# Mutating a minibinder against a helix-turn-helix protein

A tyrosine sits on a strand of the target, a helix-turn-helix domain protein from Planctomycetota, with a glycine on one side and an arginine on the other. Nearby, a helix presents polar and positively charged side chains.

The target sequence is: MTEKLNDYLMTAEAAEFLGVSQNTLRTWAKLGKVPVQVNPANGYRLFRRKDLQKFLDSVAKPVSRKAN

The starting design is a 91-residue minibinder: NNEDEETEAELENLSNVPPPSQLTLKSLKRIMKKMKRYAKKKSPKVRKLIKKAMKELKKIYKAKKQGGSKKEADLALDRAQDLLVDVKLEQ

In silico complex, binder last:
Amino acid sequence: MTEKLNDYLMTAEAAEFLGVSQNTLRTWAKLGKVPVQVNPANGYRLFRRKDLQKFLDSVAKPVSRKAN
Amino acid sequence: NNEDEETEAELENLSNVPPPSQLTLKSLKRIMKKMKRYAKKKSPKVRKLIKKAMKELKKIYKAKKQGGSKKEADLALDRAQDLLVDVKLEQ
């Protein structure tokens, strides 16, 4: 039930996780491609590890031509 | 011109710096001065975004000068970097 602090990555760590620059990640978040959370207590931009993994899964899925 | 291109390059580098405290008082002062000059040539909307980013950099400057919270300085950097992406997208 309780989310651990390790469930969230800050922008630099999230960008590294995705293998992209921080500017690319911020751009994707602003375009709605990657969900971003803002911690109301301190204002940090946080990315849920699960959301980053879902994004990776969606772009890393094989471009399959089953007719091969 | 060359000054604007140099400033844009510095802002791009700032936007990609990981959130360790590698910024110095001197480098913060220098980039904020360049941002102020750069902003004068921009639309009111872009200029406002740059000024917001400068306010966040001022928080980092004060924290470093006065021995303030590293956590608040890191937060201010994150906000400034996010605002600089807004500047880029608005142009």
């Amino acid at each position: 039930m309780t989310e651990k602090l390790n469930d969230y990555l800050m922008t630099a760590e999230a960008a590294e996780f995705l293998g992209v620059s921080q500017n690319t990640l911020r751009t994707w978040a602003k375009l709605g491609k990657v969900p971003v959370q803002v911690n109301p207590a301190n204002g940090y931009r946080l990315f849920r590890r699960k959301d980053l993994q879902k994004f990776l899964d969606s772009v890393a899925k094989p471009v399959s031509r089953k007719a091969n | 011109n060359n000054e604007d291109e140099e400033t844009e390059a510095e802002l791009e580098n700032l936007s990609n710096v990981p959130p360790p405290s590698q910024l110095t008082l001197k480098s913060l002062k220098r980039i904020m001065k360049k941002m102020k000059r750069y902003a004068k040539k921009k639309s009111p909307k872009v200029r406002k975004l740059i000024k917001k980013a400068m306010k966040e950099l001022k928080k980092i400057y004060k924290a470093k000068k006065q021995g303030g919270s590293k956590k608040e300085a890191d937060l201010a950097l994150d906000r400034a970097q996010d605002l600089l992406v807004d500047v880029k997208l608005e142009q």

All structures and binding effects here are computed rather than measured, however believable they look.

At the start, binder helix 1 meets target N23 and R26, while helix 4 lies across target R26, K30 and the stretch from N42 to R45. Each mutant is compared with the parent sequence, meaning the best design so far.

1. What do S15T and D74Y do together? Predicted binding is about the same, so the parent sequence stays. In helix 1, binder S15 has a backbone hydrogen bond to target R26, which threonine only grazes. In helix 4, binder D74 brushes target Y44, and its replacement finds no lasting partner.

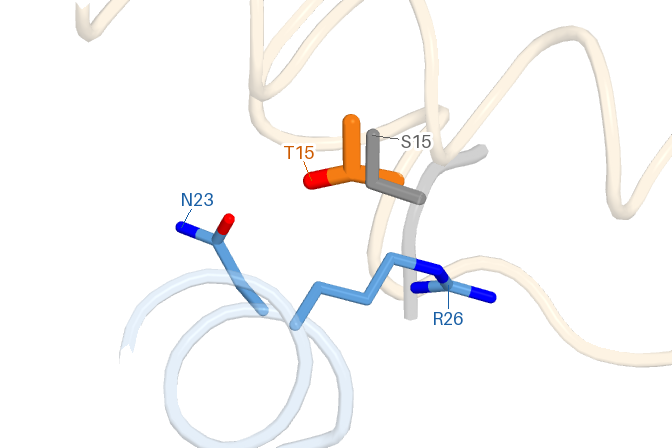
S15T is shown near target N23 and R26, with the old side chain gray, the new one orange and target residues blue. The close-ups each come from a single predicted structure, whose polar contacts are dashed; the discussion ignores those that don't recur across predictions.

2. How does the binder respond to E12P and D78F? This mutant is expected to be a weaker binder and is dropped. Binder E12 hydrogen-bonds to target N23, and binder D78 lightly touches target T11, R26, Y44 and R45, but the mutant cannot be placed reliably. Proline may disturb helix 1, or phenylalanine may suit the charged surroundings poorly.

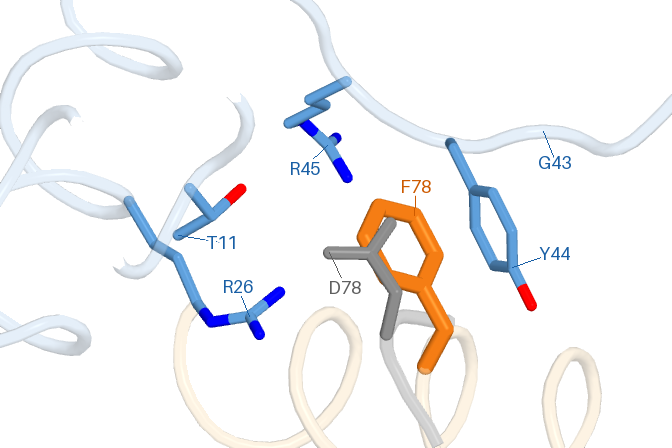
D78F is shown with target T11, R26, G43, Y44 and R45.

3. What about P19S with K88Q? A much stronger binder is expected, and it becomes the parent sequence. Binder K88 in helix 4 has no stable contact, whereas Q88 hydrogen-bonds to target N23. Binder S15 also switches its hydrogen bonding from target R26 to N23, and binder E12 loses its bond there. Loop position 19 stays unengaged. The new amide is a plausible explanation, though neither mutation is tested alone.

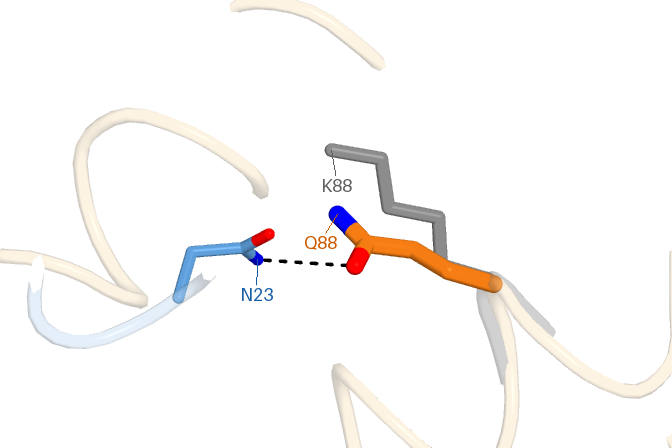
K88Q is shown with target N23.

4. What do S15T and D74Y do in this background? Expected binding is essentially unchanged, and neither is kept. Binder T15 preserves serine's hydrogen bond to target N23. Binder Y74 rests against target M10 in place of aspartate's light touch on Y44, and binder D82 gains a salt bridge to target R26. The contacts do not explain why these additions bring no benefit.

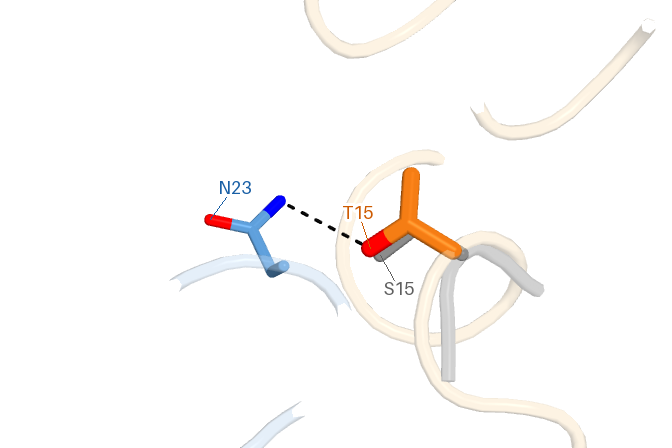
S15T is shown beside target N23.

5. And D74Y by itself? It is expected to make a stronger binder and is carried forward. Where aspartate only skims target Y44, the ring packs against both M10 and Y44, plausibly burying nonpolar surface. Binder K71 trades a backbone hydrogen bond to target Y44 for packing, binder D78 settles against target R45, and binder D82 pairs with target R26, though binder L75 leaves target N42. Comparison with mutant 4 suggests that S15T offsets the gain in this background.

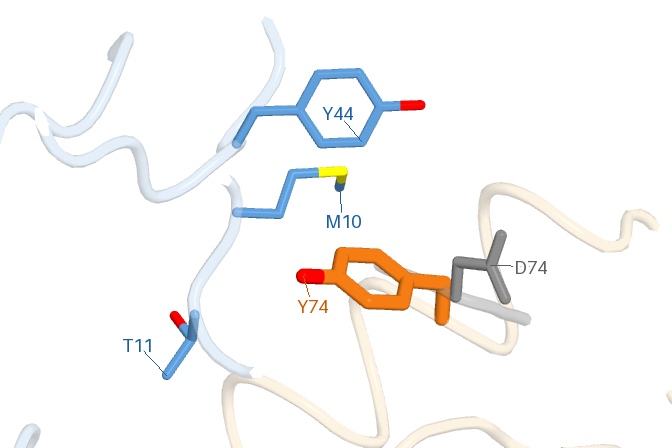
D74Y is shown with target M10, T11 and Y44.

6. What happens with D78W? The prediction is a much weaker binder, so aspartate stays. Binder D78 in helix 4 now forms salt bridges with target R26 and R45, along with a backbone hydrogen bond to R26 and packing on R45. The mutant has no trustworthy bound arrangement, probably because a bulky, neutral ring replaces a small acid between the arginines.

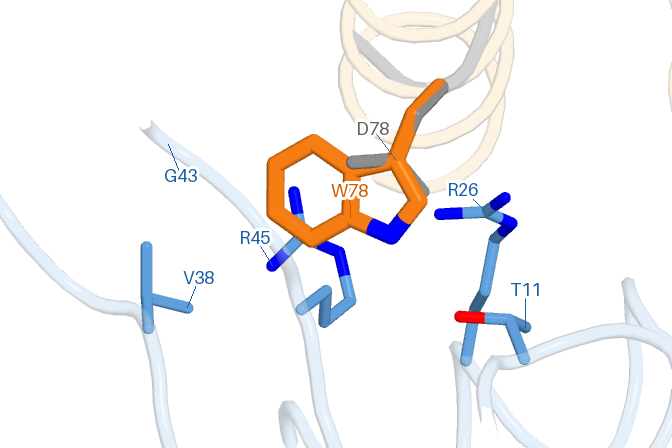
D78W, laid onto the earlier design's pose, is shown with target T11, R26, V38, G43 and R45.

7. How does S15T fare alongside K71S? The pair is expected to give a weaker binder and is set aside. Binder position 15 keeps its hydrogen bond to target N23. In helix 4, however, serine hardly reaches target Y44, against which the long lysine packs, and binder D78 stops packing on target R45.

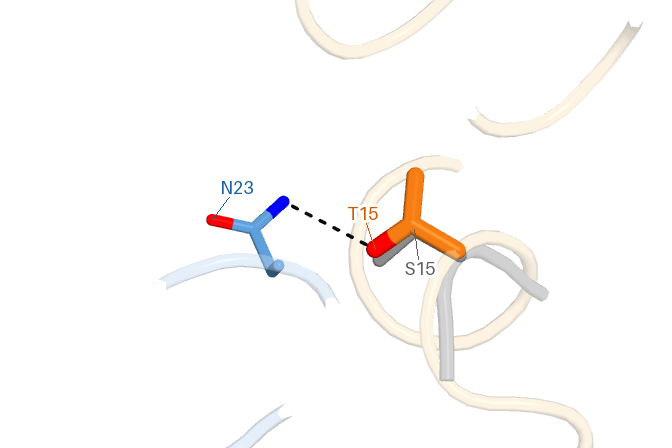
S15T is shown with target N23.

8. What comes of L75N and D82R? This mutant is expected to be a far weaker binder, and the parent sequence stands. Binder L75 lies against target G43 and Y44, while binder D82 makes salt bridges with target R26, K30 and R45. No dependable pose emerges after these helix 4 mutations. Charge repulsion is a likely cause, although losing leucine's nonpolar surface may contribute.

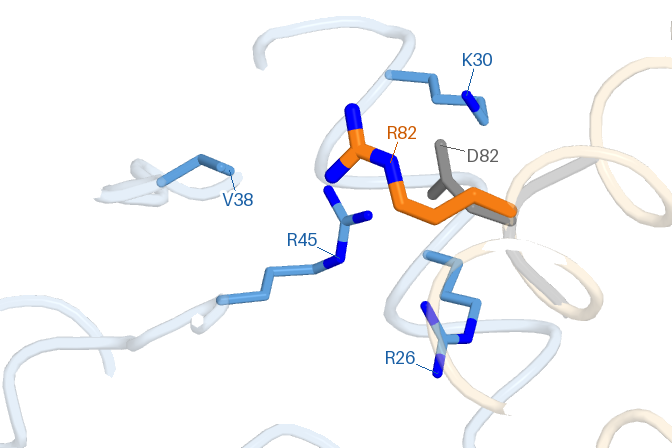
D82R, laid onto the earlier design's pose, is shown with target R26, K30, V38 and R45.

9. What if E12K accompanies K71S? A weaker binder is predicted, and both are discarded. Binder position 12 goes from no stable contact to a faint one with target N23. Binder S71 makes a backbone hydrogen bond to target Y44 in place of lysine's packing. Binder D78 loses its packing on target R45, and binder D82 its salt bridge to target R26.

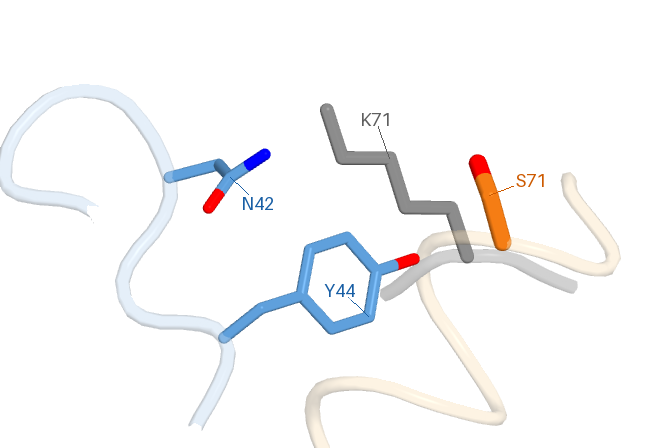
K71S is shown with target N42 and Y44.

10. What does K71S do alone? It too is expected to be a weaker binder, so lysine remains. The same exchange at target Y44 and the same losses at R45 and R26 recur. Serine's backbone bond apparently cannot replace lysine's long chain lying against the ring, which could also account for mutants 7 and 9.

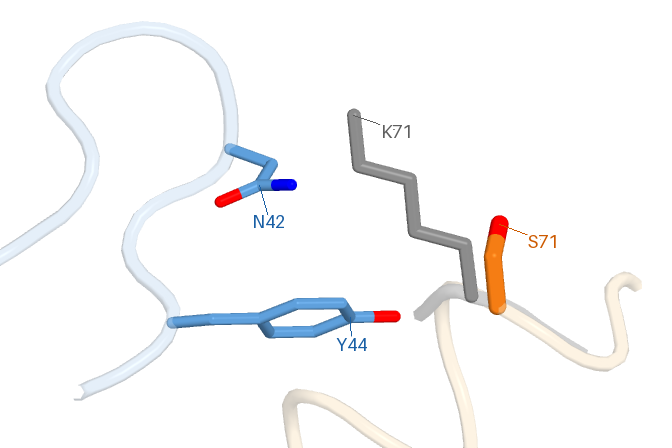
K71S is shown beside target N42 and Y44.

11. Where does S15T with I60V lead? The result is expected to be a stronger binder, and both mutations join the parent sequence. Binder T15 retains the hydrogen bond to target N23, and binder E12 now packs against that asparagine. Position 60, in binder helix 3, has no consistent target contact before or after. A subtle shift within the binder is possible, but the contacts explain little and neither mutation is isolated.

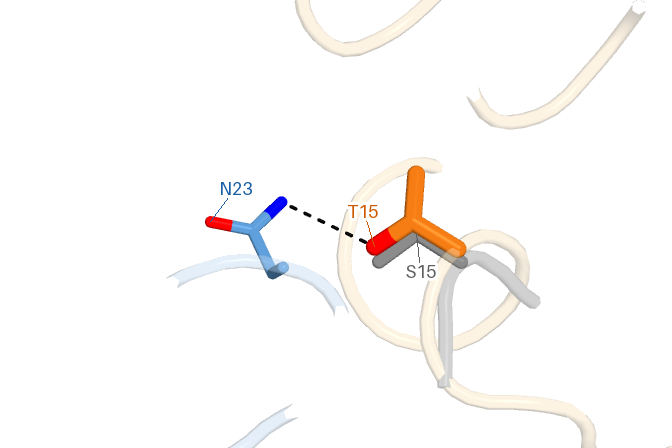
S15T is shown next to target N23.

12. What is the effect of V17R and L89Q? Predicted binding is much weaker, and neither is retained. Binder loop position 17 goes from grazing target Q22 to a backbone hydrogen bond with it. But binder L89 packs against target K30, whereas glutamine only skims target T27 and L31. Binder T15 also trades its hydrogen bond to target N23 for packing, and binder D78 no longer packs on target R45. Uncovering the nonpolar stem of target K30 may be part of the cost.

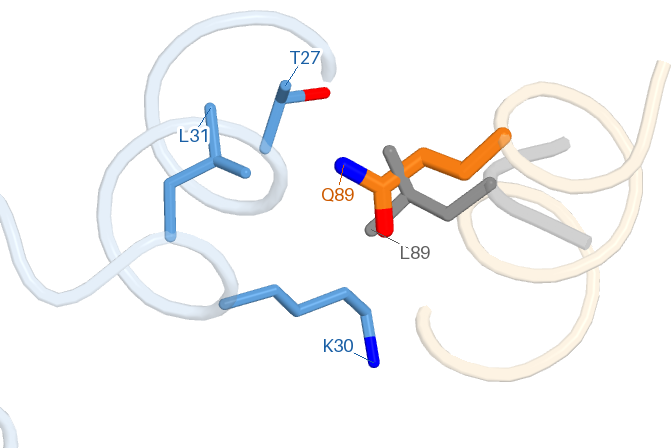
L89Q is shown with target T27, K30 and L31.

13. How does K71F compare? A far weaker binder is expected, leaving the parent sequence unchanged. Phenylalanine packs against target Y44 as lysine does, and the only contact lost is the packing of binder D78 on target R45. That hardly explains so large a drop, but touching the tyrosine is evidently not enough.

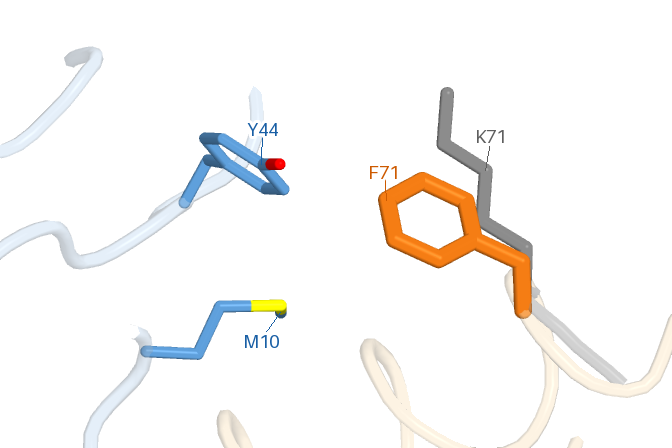
K71F is shown with target M10 and Y44, with the old binder laid onto the new pose.

14. What follows from P18E and Q81K? The mutant is expected to be a much weaker binder and is rejected. Binder loop position 18 makes only faint contacts either way. In helix 4, binder Q81 hydrogen-bonds to target R26; lysine bonds to target Q22 instead and still packs against R26, bringing like charges together. That repulsion may be responsible, along with lost packing on target N23 and Y44 and the lost backbone hydrogen bond from binder D78 to target R26.

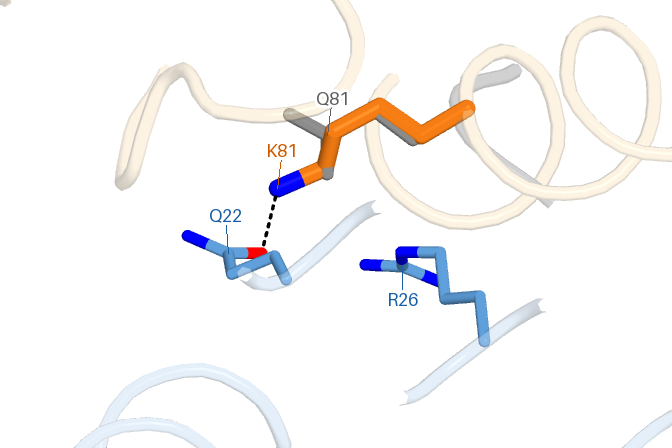
Q81K is shown with target Q22 and R26.

15. How do N16T and R79D play out? They are expected to yield a weaker binder and are left behind. In helix 1, binder N16 makes backbone-mediated hydrogen bonds with target Q22 and N23, but threonine bonds only to Q22, and binder E12 stops packing on target N23. Binder position 79, previously unengaged, gains a salt bridge to target R45, which seemingly fails to compensate.

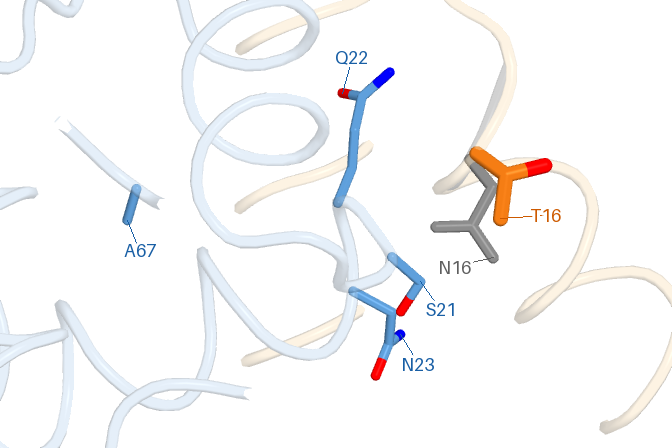
N16T is shown with target S21, Q22, N23 and A67.

16. What does L75W do? The expectation is a weaker binder, so leucine is kept. Tryptophan packs against target N42 and Y44 rather than G43 and Y44, and binder D78 gains contacts with target T11, Y44 and R45. Yet binder K71 and Y74 both lose their packing on target Y44, as does binder E12 on target N23. The large ring may crowd out its neighbors.

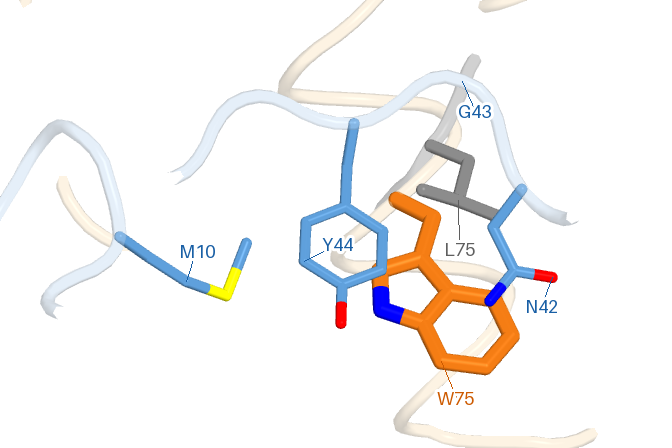
L75W is shown with target M10, N42, G43 and Y44.

The best design overall is mutant 11, carrying S15T, P19S, I60V, D74Y and K88Q. It is expected to be a much stronger binder than the starting design, and its interface is predicted with confidence.

Its sequence is: NNEDEETEAELENLTNVPSPSQLTLKSLKRIMKKMKRYAKKKSPKVRKLIKKAMKELKKVYKAKKQGGSKKEAYLALDRAQDLLVDVQLEQ

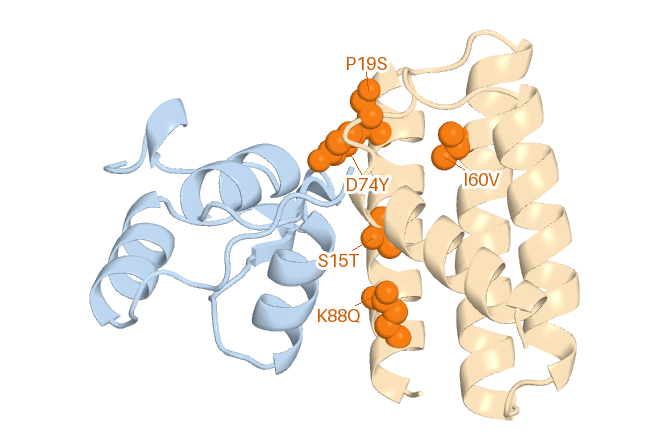
The final complex is shown with the target pale blue, the binder pale orange and side chains that differ from the start as orange spheres.

For this target, the predictions favor an interface carried mainly by binder helix 4. Its acids D78, D82 and D86 meet the positive patch of target R26, K30 and R45. Neutral Q81 on the binder hydrogen-bonds to target R26, while the binder's nonpolar V85 and L89 cover target K30. Around target Y44, the favored binder residues are a long lysine at 71, a tyrosine at 74 that also reaches target M10, and a moderately sized leucine at 75. Target Q22 and N23 suit neutral hydrogen-bonding partners, supplied by binder T15, N16 and Q88.

The predictions disfavor tryptophan at binder positions 75 and 78, and serine or phenylalanine at 71. With less certainty, because the mutations come in pairs, they also argue against positive charge at 81 or 82, a polar residue at 89 and threonine at 16.